# Side chains at the interface of an antibody and a GST N-terminal domain

The binder covers a surface of strands, helices and connecting loops on a GST N-terminal domain-containing protein from Marispirochaeta, where hydrophobic side chains lie among lysines and glutamates. All structures and outcomes here are computed predictions, not assay results.

Target: MAKERERSWKIMFDYVDFQHREGSIKDRELKLFALSTCGFCKKAMAFLEENNLDYEYIFVDLIDSEVKNKIKADFEKRFEKKMLFPTLIVDDEEFLVGFIKFYWQKLAA

Starting antibody Fv: VH: QVQLQESGPGLVKPSQTLSLTCSFSGFDSSKTFYAFGWIRQPSGKGLEWLAHIDTSGITLYNPSLKSRLTISKDTSKNQVSLKITSVTAADTAVYFCAHLDFMIPAFDYWGQGTLVTVSS VL: DIQMTQSTSSLSASVGDRVTITCRASQSVGNLLNWYQQKPGKAVKLLIYYADELQSGVPSRFSGSGSGTDYTLTISSLQQEDFATYFCQQYFNSSPTFGQGTKLEIK

Predicted starting complex, target first:
């Protein structure tokens, strides 16, 4: 019980029902927050899949508003930034906003 | 706070190579998604992005100038350098070094700039 | 490449005025649009990123809006220190481009 508290702090968004896309490259823990109607979000997903990157995702516009608001609040508390879309969280420590292929290439290297 | 300082030759003759150095400090070395780059401004004109180099040494260049540009970094000195070959009067400008934060993305910190004049 | 057009090259205003500066992109930039402030002899300063997000340390009288191809920077009550040149810049692709700037001058 007590020994799990430190690990629980580092497991952000454990209440989110992520969809999983299996990829052979698992060097980083990747969590994509997207909108279902967003073209950048679709390009981001295509990039991750074309590069065989293992990742989880959720369409924030398609879930319960209480969960959506909690996601945005928890992100802002952790990173002191408003959550924008798409956002890719890397190892629960960094994030990328938008899709700029050149910068995302570091994920496959 | 990230701080940047440009250093350049002031005056360069046509056809020579222009060399610039940017010294930086105050960055969070535990982050991986950032770069340092160069933007220039001819007198009375707008801003033109030239190049940037990221933490892994991956470079990106303005396509219209790519054949004349080389960006490099020296991690041990916290420096990024730019070379522009075969300069002409059109290369006269103030040259800025800037930090690129991939997370937002934007050039969030800039140096004060250094003037380079190409004149015979 | 994506061309950024600031149709007004200079704008005269008085302290206390509400000022709006516009920027148009040659194609949609998906809100990957930034605003910068430049004063002579000073480092360029980021004001707004992602179209409407205020950079840390920037006064709240600055705001951004717009989408698609049309974006605006607004200063709600102009201060003496706000007289400067303002640039928009797109980051939709890996070749960032800037507008030519709008110089805000004392009337």

Binder residues carry H: for the heavy chain or L: for the light chain, and target residues have no prefix. Numbering is sequential along each chain.

## The heavy-chain loops

Weaker or stronger: the binder with H:I58V and H:P105I?

Prediction: Much weaker. In the starting design, H:Ile58 in CDR-H2 rests against target Phe102, and H:Pro105 in CDR-H3 against Ile100. The variant cannot be placed reliably on the target. A bulkier residue at H:105 may crowd the interface, but neither change can be blamed alone.

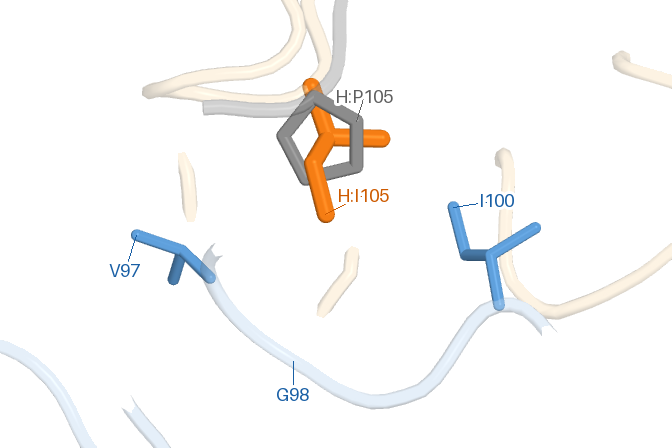
H:P105I near Val97, Gly98 and Ile100, with the old side chain gray, the new one orange and target residues blue. These views use one predicted model apiece and draw its polar contacts as dashes; a bond that most other predictions lack is treated as absent in the text.

Is H:M103I likely to be harmful to binding?

Prediction: Yes, likely very harmful. H:Met103 in CDR-H3 lies against Phe95 and forms a backbone-to-backbone hydrogen bond with Val97. No dependable binding pose emerges with isoleucine. Its branch near the backbone may fit this strand less well than flexible methionine does.

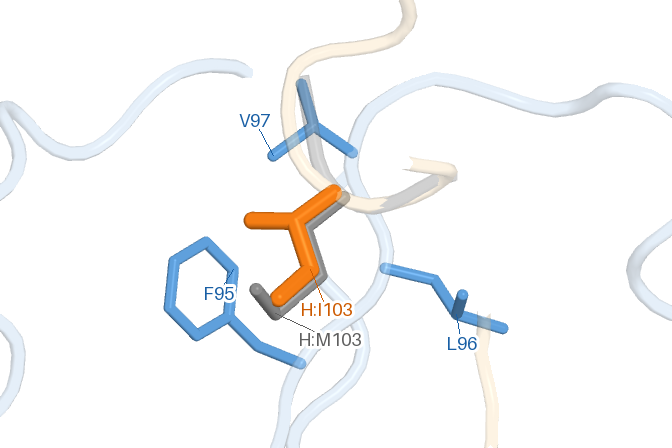
H:M103I beside target Phe95, Leu96 and Val97.

Is H:F33L expected to be affinity-enhancing or affinity-reducing?

Prediction: Expected to be neither. H:Phe33 in CDR-H1 touches Val90, Glu94, Leu96, Lys106 and Leu107. Leucine keeps all but Leu107 and adds a backbone hydrogen bond to Glu94, so a smaller hydrophobic group seems adequate. Target Tyr103 loses H:His52 as a partner but gains H:Pro105. The start remains the running best.

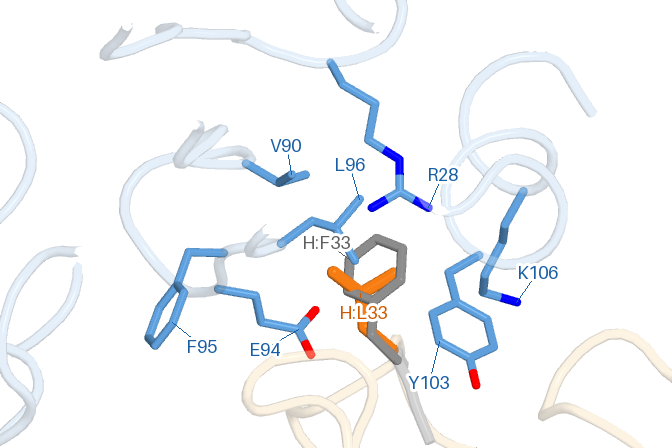
H:F33L among target Val90, Glu94, Leu96 and Lys106.

## The light chain and CDR-H1

Does L:E53Q reduce binding to the target?

Prediction: No, it increases it, and this design becomes the running best. L:Glu53 in CDR-L2 contacts Lys82 and Leu84, whereas the uncharged glutamine keeps only Leu84. These contacts do not explain the gain.

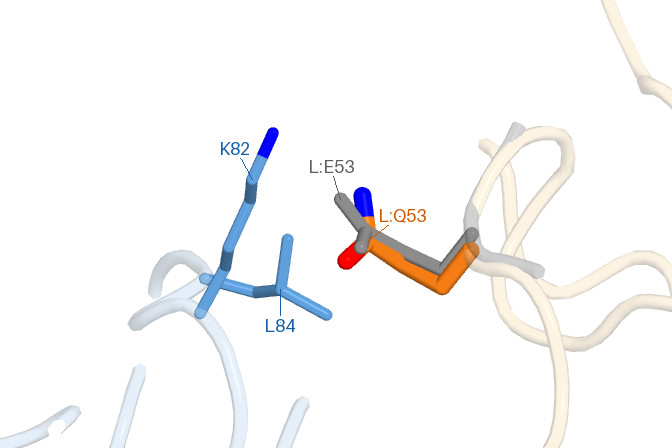
L:E53Q next to target Lys82 and Leu84.

True or false: the variant with H:F33L and L:Y91Q binds less tightly than the running best does.

Prediction: False; binding is roughly equal, and the pair is not kept. Leucine again gives up Leu107 and gains the backbone bond to Glu94. In CDR-L3, glutamine touches and hydrogen-bonds to Tyr103 just as L:Tyr91 does, suggesting that the ring is dispensable. H:Ile58 loses contact with target Phe102.

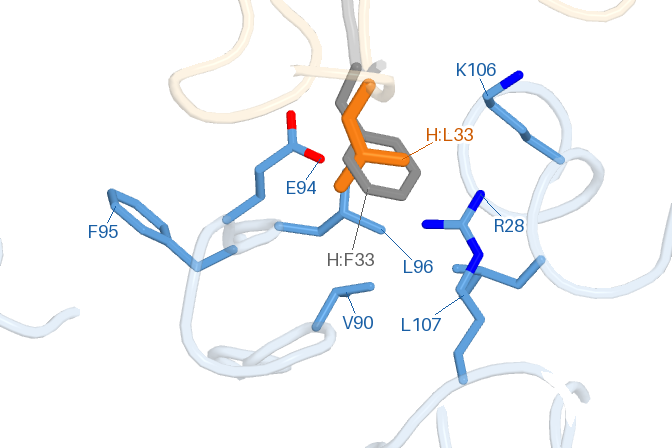
H:F33L with target Val90, Glu94, Leu96, Lys106 and Leu107.

How does predicted affinity respond to H:T32K?

Prediction: It holds steady, so the running best stands. H:Thr32 in CDR-H1 hydrogen-bonds to Glu94 through both backbone and side chain. Lysine keeps only the backbone bond, which suggests that the hydroxyl is not essential.

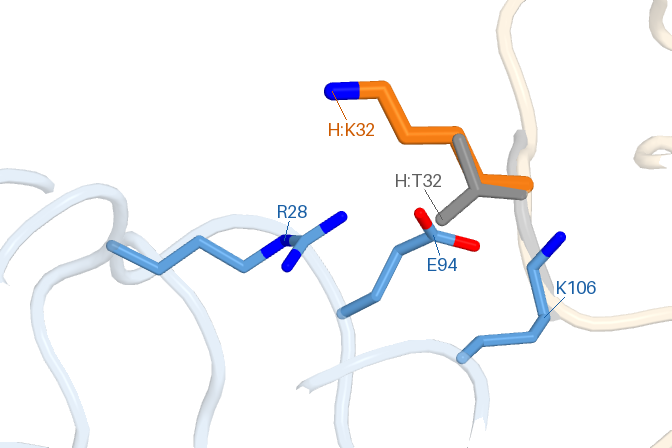
H:T32K near target Arg28, Glu94 and Lys106.

Weaker or stronger: the binder with H:K31E and L:S94L?

Prediction: Weaker. Beforehand, H:Lys31 in CDR-H1 lies against Glu94, and L:Ser94 in CDR-L3 against target Phe102. The variant's pose is uncertain. Glutamate could be repelled by Glu93 and Glu94, or leucine could be too bulky, but the effects cannot be separated.

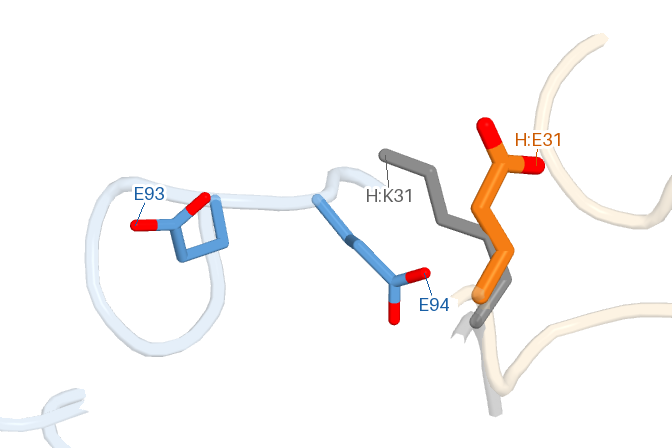
H:K31E beside target Glu93 and Glu94.

## Around target Lys106

Is H:T55S likely to be harmful to binding?

Prediction: No, likely neutral, and threonine stays. Both residues hydrogen-bond to Lys106 from CDR-H2, so threonine's extra methyl group appears to add little.

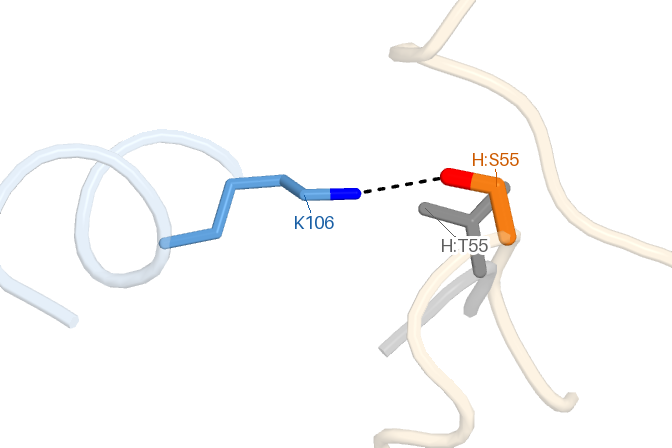
H:T55S next to target Lys106.

Is the pair H:S56A and L:N93R expected to enhance or reduce affinity?

Prediction: Expected to reduce it. Alanine removes the hydrogen bond from H:Ser56 in CDR-H2 to Lys106, and neighbouring H:Thr55 loses its bond too. In CDR-L3, L:Asn93 only grazes Ile100, and arginine finds no lasting partner. Target Phe102 loses H:His52 and H:Ile58, while CDR-H3 gains contacts with Lys106 and Val97. A loosened CDR-H2 may explain the decline, though either change could contribute.

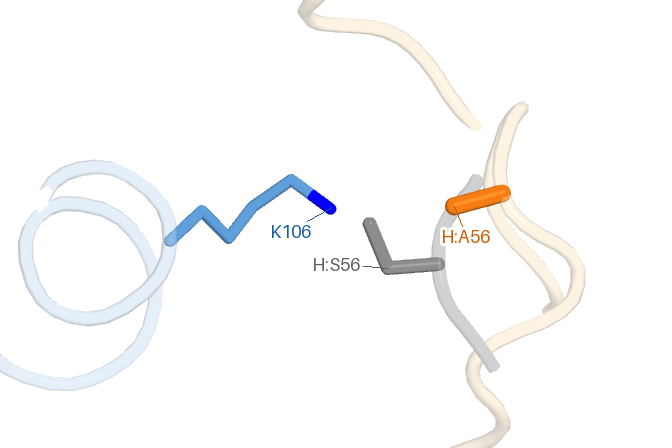
H:S56A near target Lys106.

## The target's aromatic side chains

Does L:G30M reduce binding to the target?

Prediction: No, binding holds. L:Gly30 in CDR-L1 hardly reaches Phe40, while methionine settles against the ring. The added hydrophobic contact brings no clear benefit, and the change is not kept.

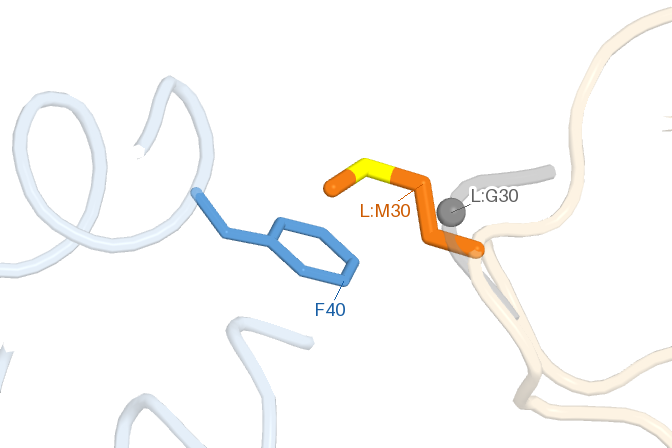
L:G30M beside target Phe40.

True or false: the H:F102Y variant binds less tightly than the running best does.

Prediction: False; binding is roughly equal, and phenylalanine stays. Either ring at this CDR-H3 position rests on Tyr103, so the added hydroxyl seems tolerated. The backbone bond between H:Met103 and Val97 reappears without an evident gain.

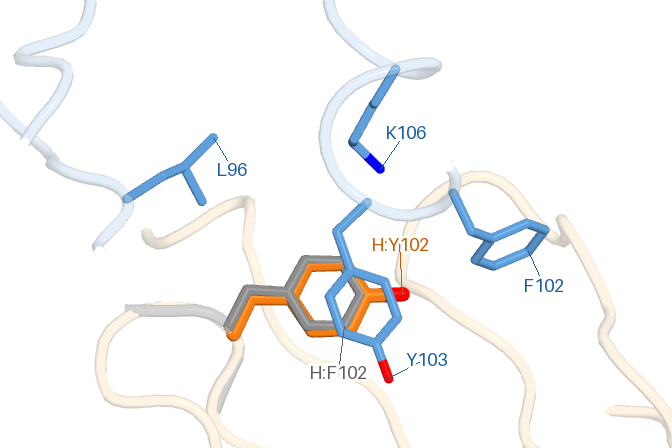
H:F102Y among target Leu96, Phe102, Tyr103 and Lys106.

What happens to predicted affinity with H:P105A and L:Q53E?

Prediction: It rises, giving a new running best. Where proline presses on Ile100, alanine lightly brushes Val97, Ile100 and Tyr103. The restored L:Glu53 trades contact with Leu84 for a salt bridge to Lys82. The heavy chain gains contacts with target Leu96, Phe102 and Lys106, while L:Tyr91 loses its hydrogen bond to Tyr103.

Alanine may let CDR-H3 settle more comfortably. The earlier preference for glutamine at L:53 is consistent with that reading, but this design isolates neither change.

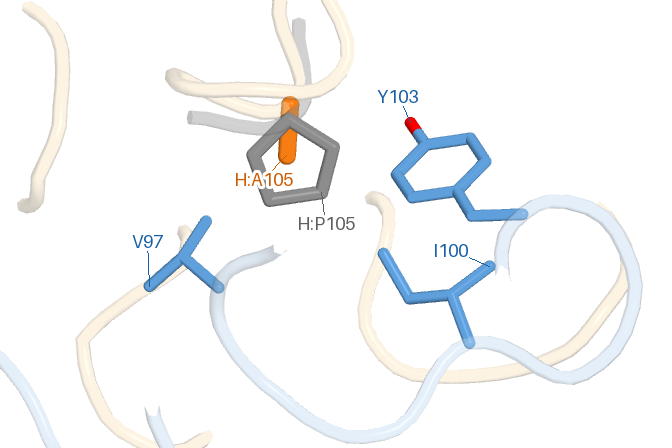
H:P105A near target Val97, Ile100 and Tyr103.

## The acidic strand and neighbouring helix

Weaker or stronger: the current binder with H:T32K?

Prediction: Much stronger, and it becomes the running best. Lysine gives up threonine's side-chain bond to Glu94 but keeps the backbone one, adds another to Lys106 and forms a salt bridge with Glu93. H:Ser56 loses its bond to Lys106. The same change is neutral in the earlier background, so the intervening pair may position lysine to reach its acidic partner.

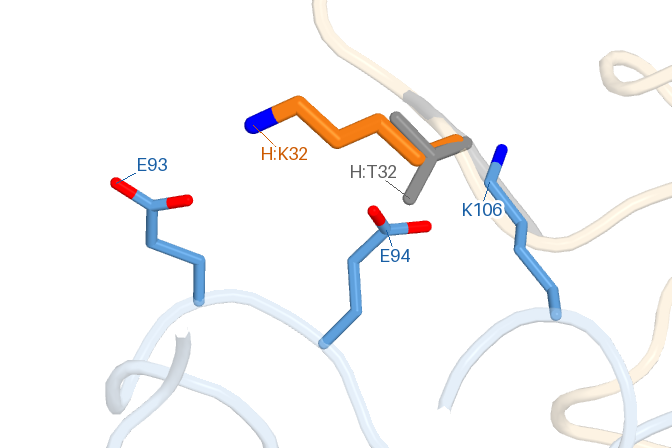
H:T32K with target Glu93, Glu94 and Lys106.

Is H:F102W likely to be harmful to binding?

Prediction: Yes, likely very harmful. Tryptophan retains target Leu96, Phe102 and Tyr103 and also reaches Lys106. Despite a few other new contacts, CDR-H1 suffers: H:Lys31 leaves Glu94, and the backbone bonds from H:Lys32 to Lys106 and H:Phe33 to Glu94 disappear. The double ring may displace that loop in a way the smaller tyrosine does not.

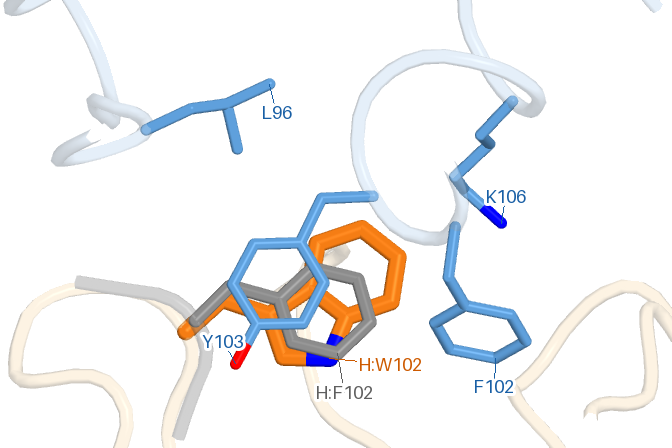
H:F102W among target Leu96, Phe102, Tyr103 and Lys106.

## The light-chain framework and CDR-L3

Is L:Y49F expected to be affinity-enhancing or affinity-reducing?

Prediction: Expected to be neither, so tyrosine stays. This framework position touches Lys81 with either ring, suggesting that the hydroxyl matters little. L:Glu53 gains a hydrogen bond to the Lys82 backbone without clear benefit.

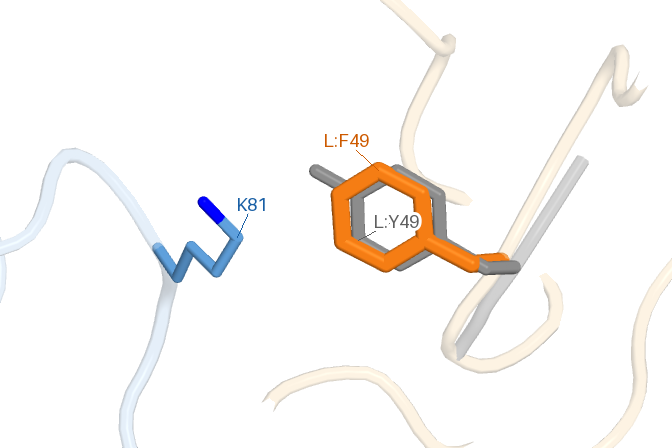
L:Y49F beside target Lys81.

Do L:Y91Q and L:F92V together reduce binding?

Prediction: No, they increase it, and both enter the running best. Glutamine keeps Tyr103 but lets go of Ile100, and valine takes over phenylalanine's contact with Phe40. L:Asn93 leaves Phe40, while L:Ser94 gains hydrogen bonds to the target backbone at Lys101 and Phe102. Smaller side chains may let CDR-L3 make these bonds, though the credit belongs to the pair.

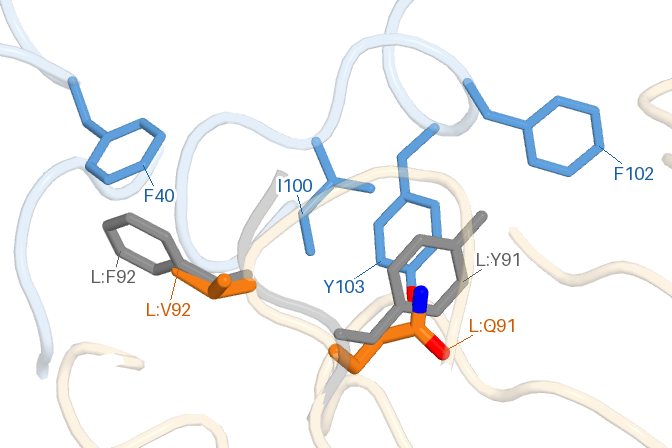
L:Y91Q and L:F92V with target Phe40, Ile100, Phe102 and Tyr103.

True or false: the L:S94G variant binds less tightly than the running best does.

Prediction: True, it binds less tightly. Glycine loses serine's bonds to target Lys101 and Phe102 and merely skims Ile100. Lys82 also loses its contact with L:Tyr50 and its salt bridge with L:Asp52. New hydrogen bonds from H:Ser56 to Lys106 and L:Gln91 to Tyr103 apparently fail to compensate. Serine probably anchors a loop that glycine leaves more flexible.

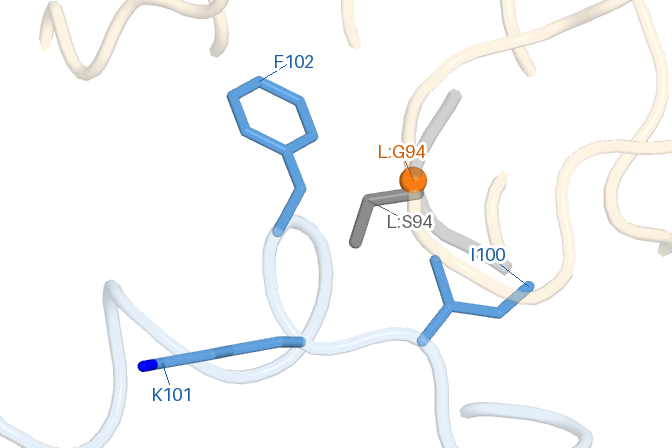
L:S94G near target Ile100, Lys101 and Phe102.

## The whole interface

The best design overall carries H:T32K, H:P105A, L:Y91Q and L:F92V, with L:53 back at its starting glutamate. It is predicted to bind far better than the start, and its interface is modelled with confidence.

Final design: VH: QVQLQESGPGLVKPSQTLSLTCSFSGFDSSKKFYAFGWIRQPSGKGLEWLAHIDTSGITLYNPSLKSRLTISKDTSKNQVSLKITSVTAADTAVYFCAHLDFMIAAFDYWGQGTLVTVSS VL: DIQMTQSTSSLSASVGDRVTITCRASQSVGNLLNWYQQKPGKAVKLLIYYADELQSGVPSRFSGSGSGTDYTLTISSLQQEDFATYFCQQQVNSSPTFGQGTKLEIK

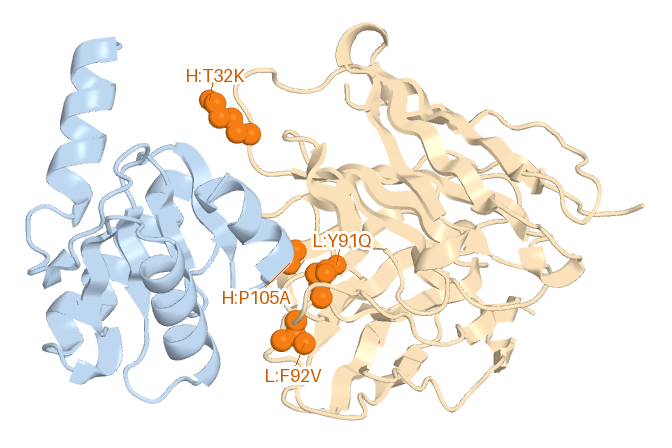
The final complex, with the target pale blue, the binder pale orange and side chains that differ from the start as orange spheres.

Along the target's acidic strand, the predictions favor lysine at H:32 alongside H:Ala105 and L:Glu53. Its backbone bonds to Glu94 and Lys106 persist in the final model, although the Glu93 salt bridge does not. In the hydrophobic centre, they favor phenylalanine or leucine at H:33, a single aromatic ring at H:102 and methionine at H:103.

Around that centre, the favored design has small hydroxyl-bearing residues at H:55 and H:56 facing Lys106, and acidic CDR-L2 residues facing Lys82. Its CDR-L3 combines the smaller L:Gln91 and L:Val92 with L:Ser94, which bonds to the target backbone.

The predictions argue against isoleucine at H:103, tryptophan at H:102 and glycine at L:94. They also disfavor H:I58V with H:P105I, H:K31E with L:S94L, and H:S56A with L:N93R, each judged only as a pair. On this surface, they favor side chains that preserve neighbouring loops' contacts over those that simply add bulk.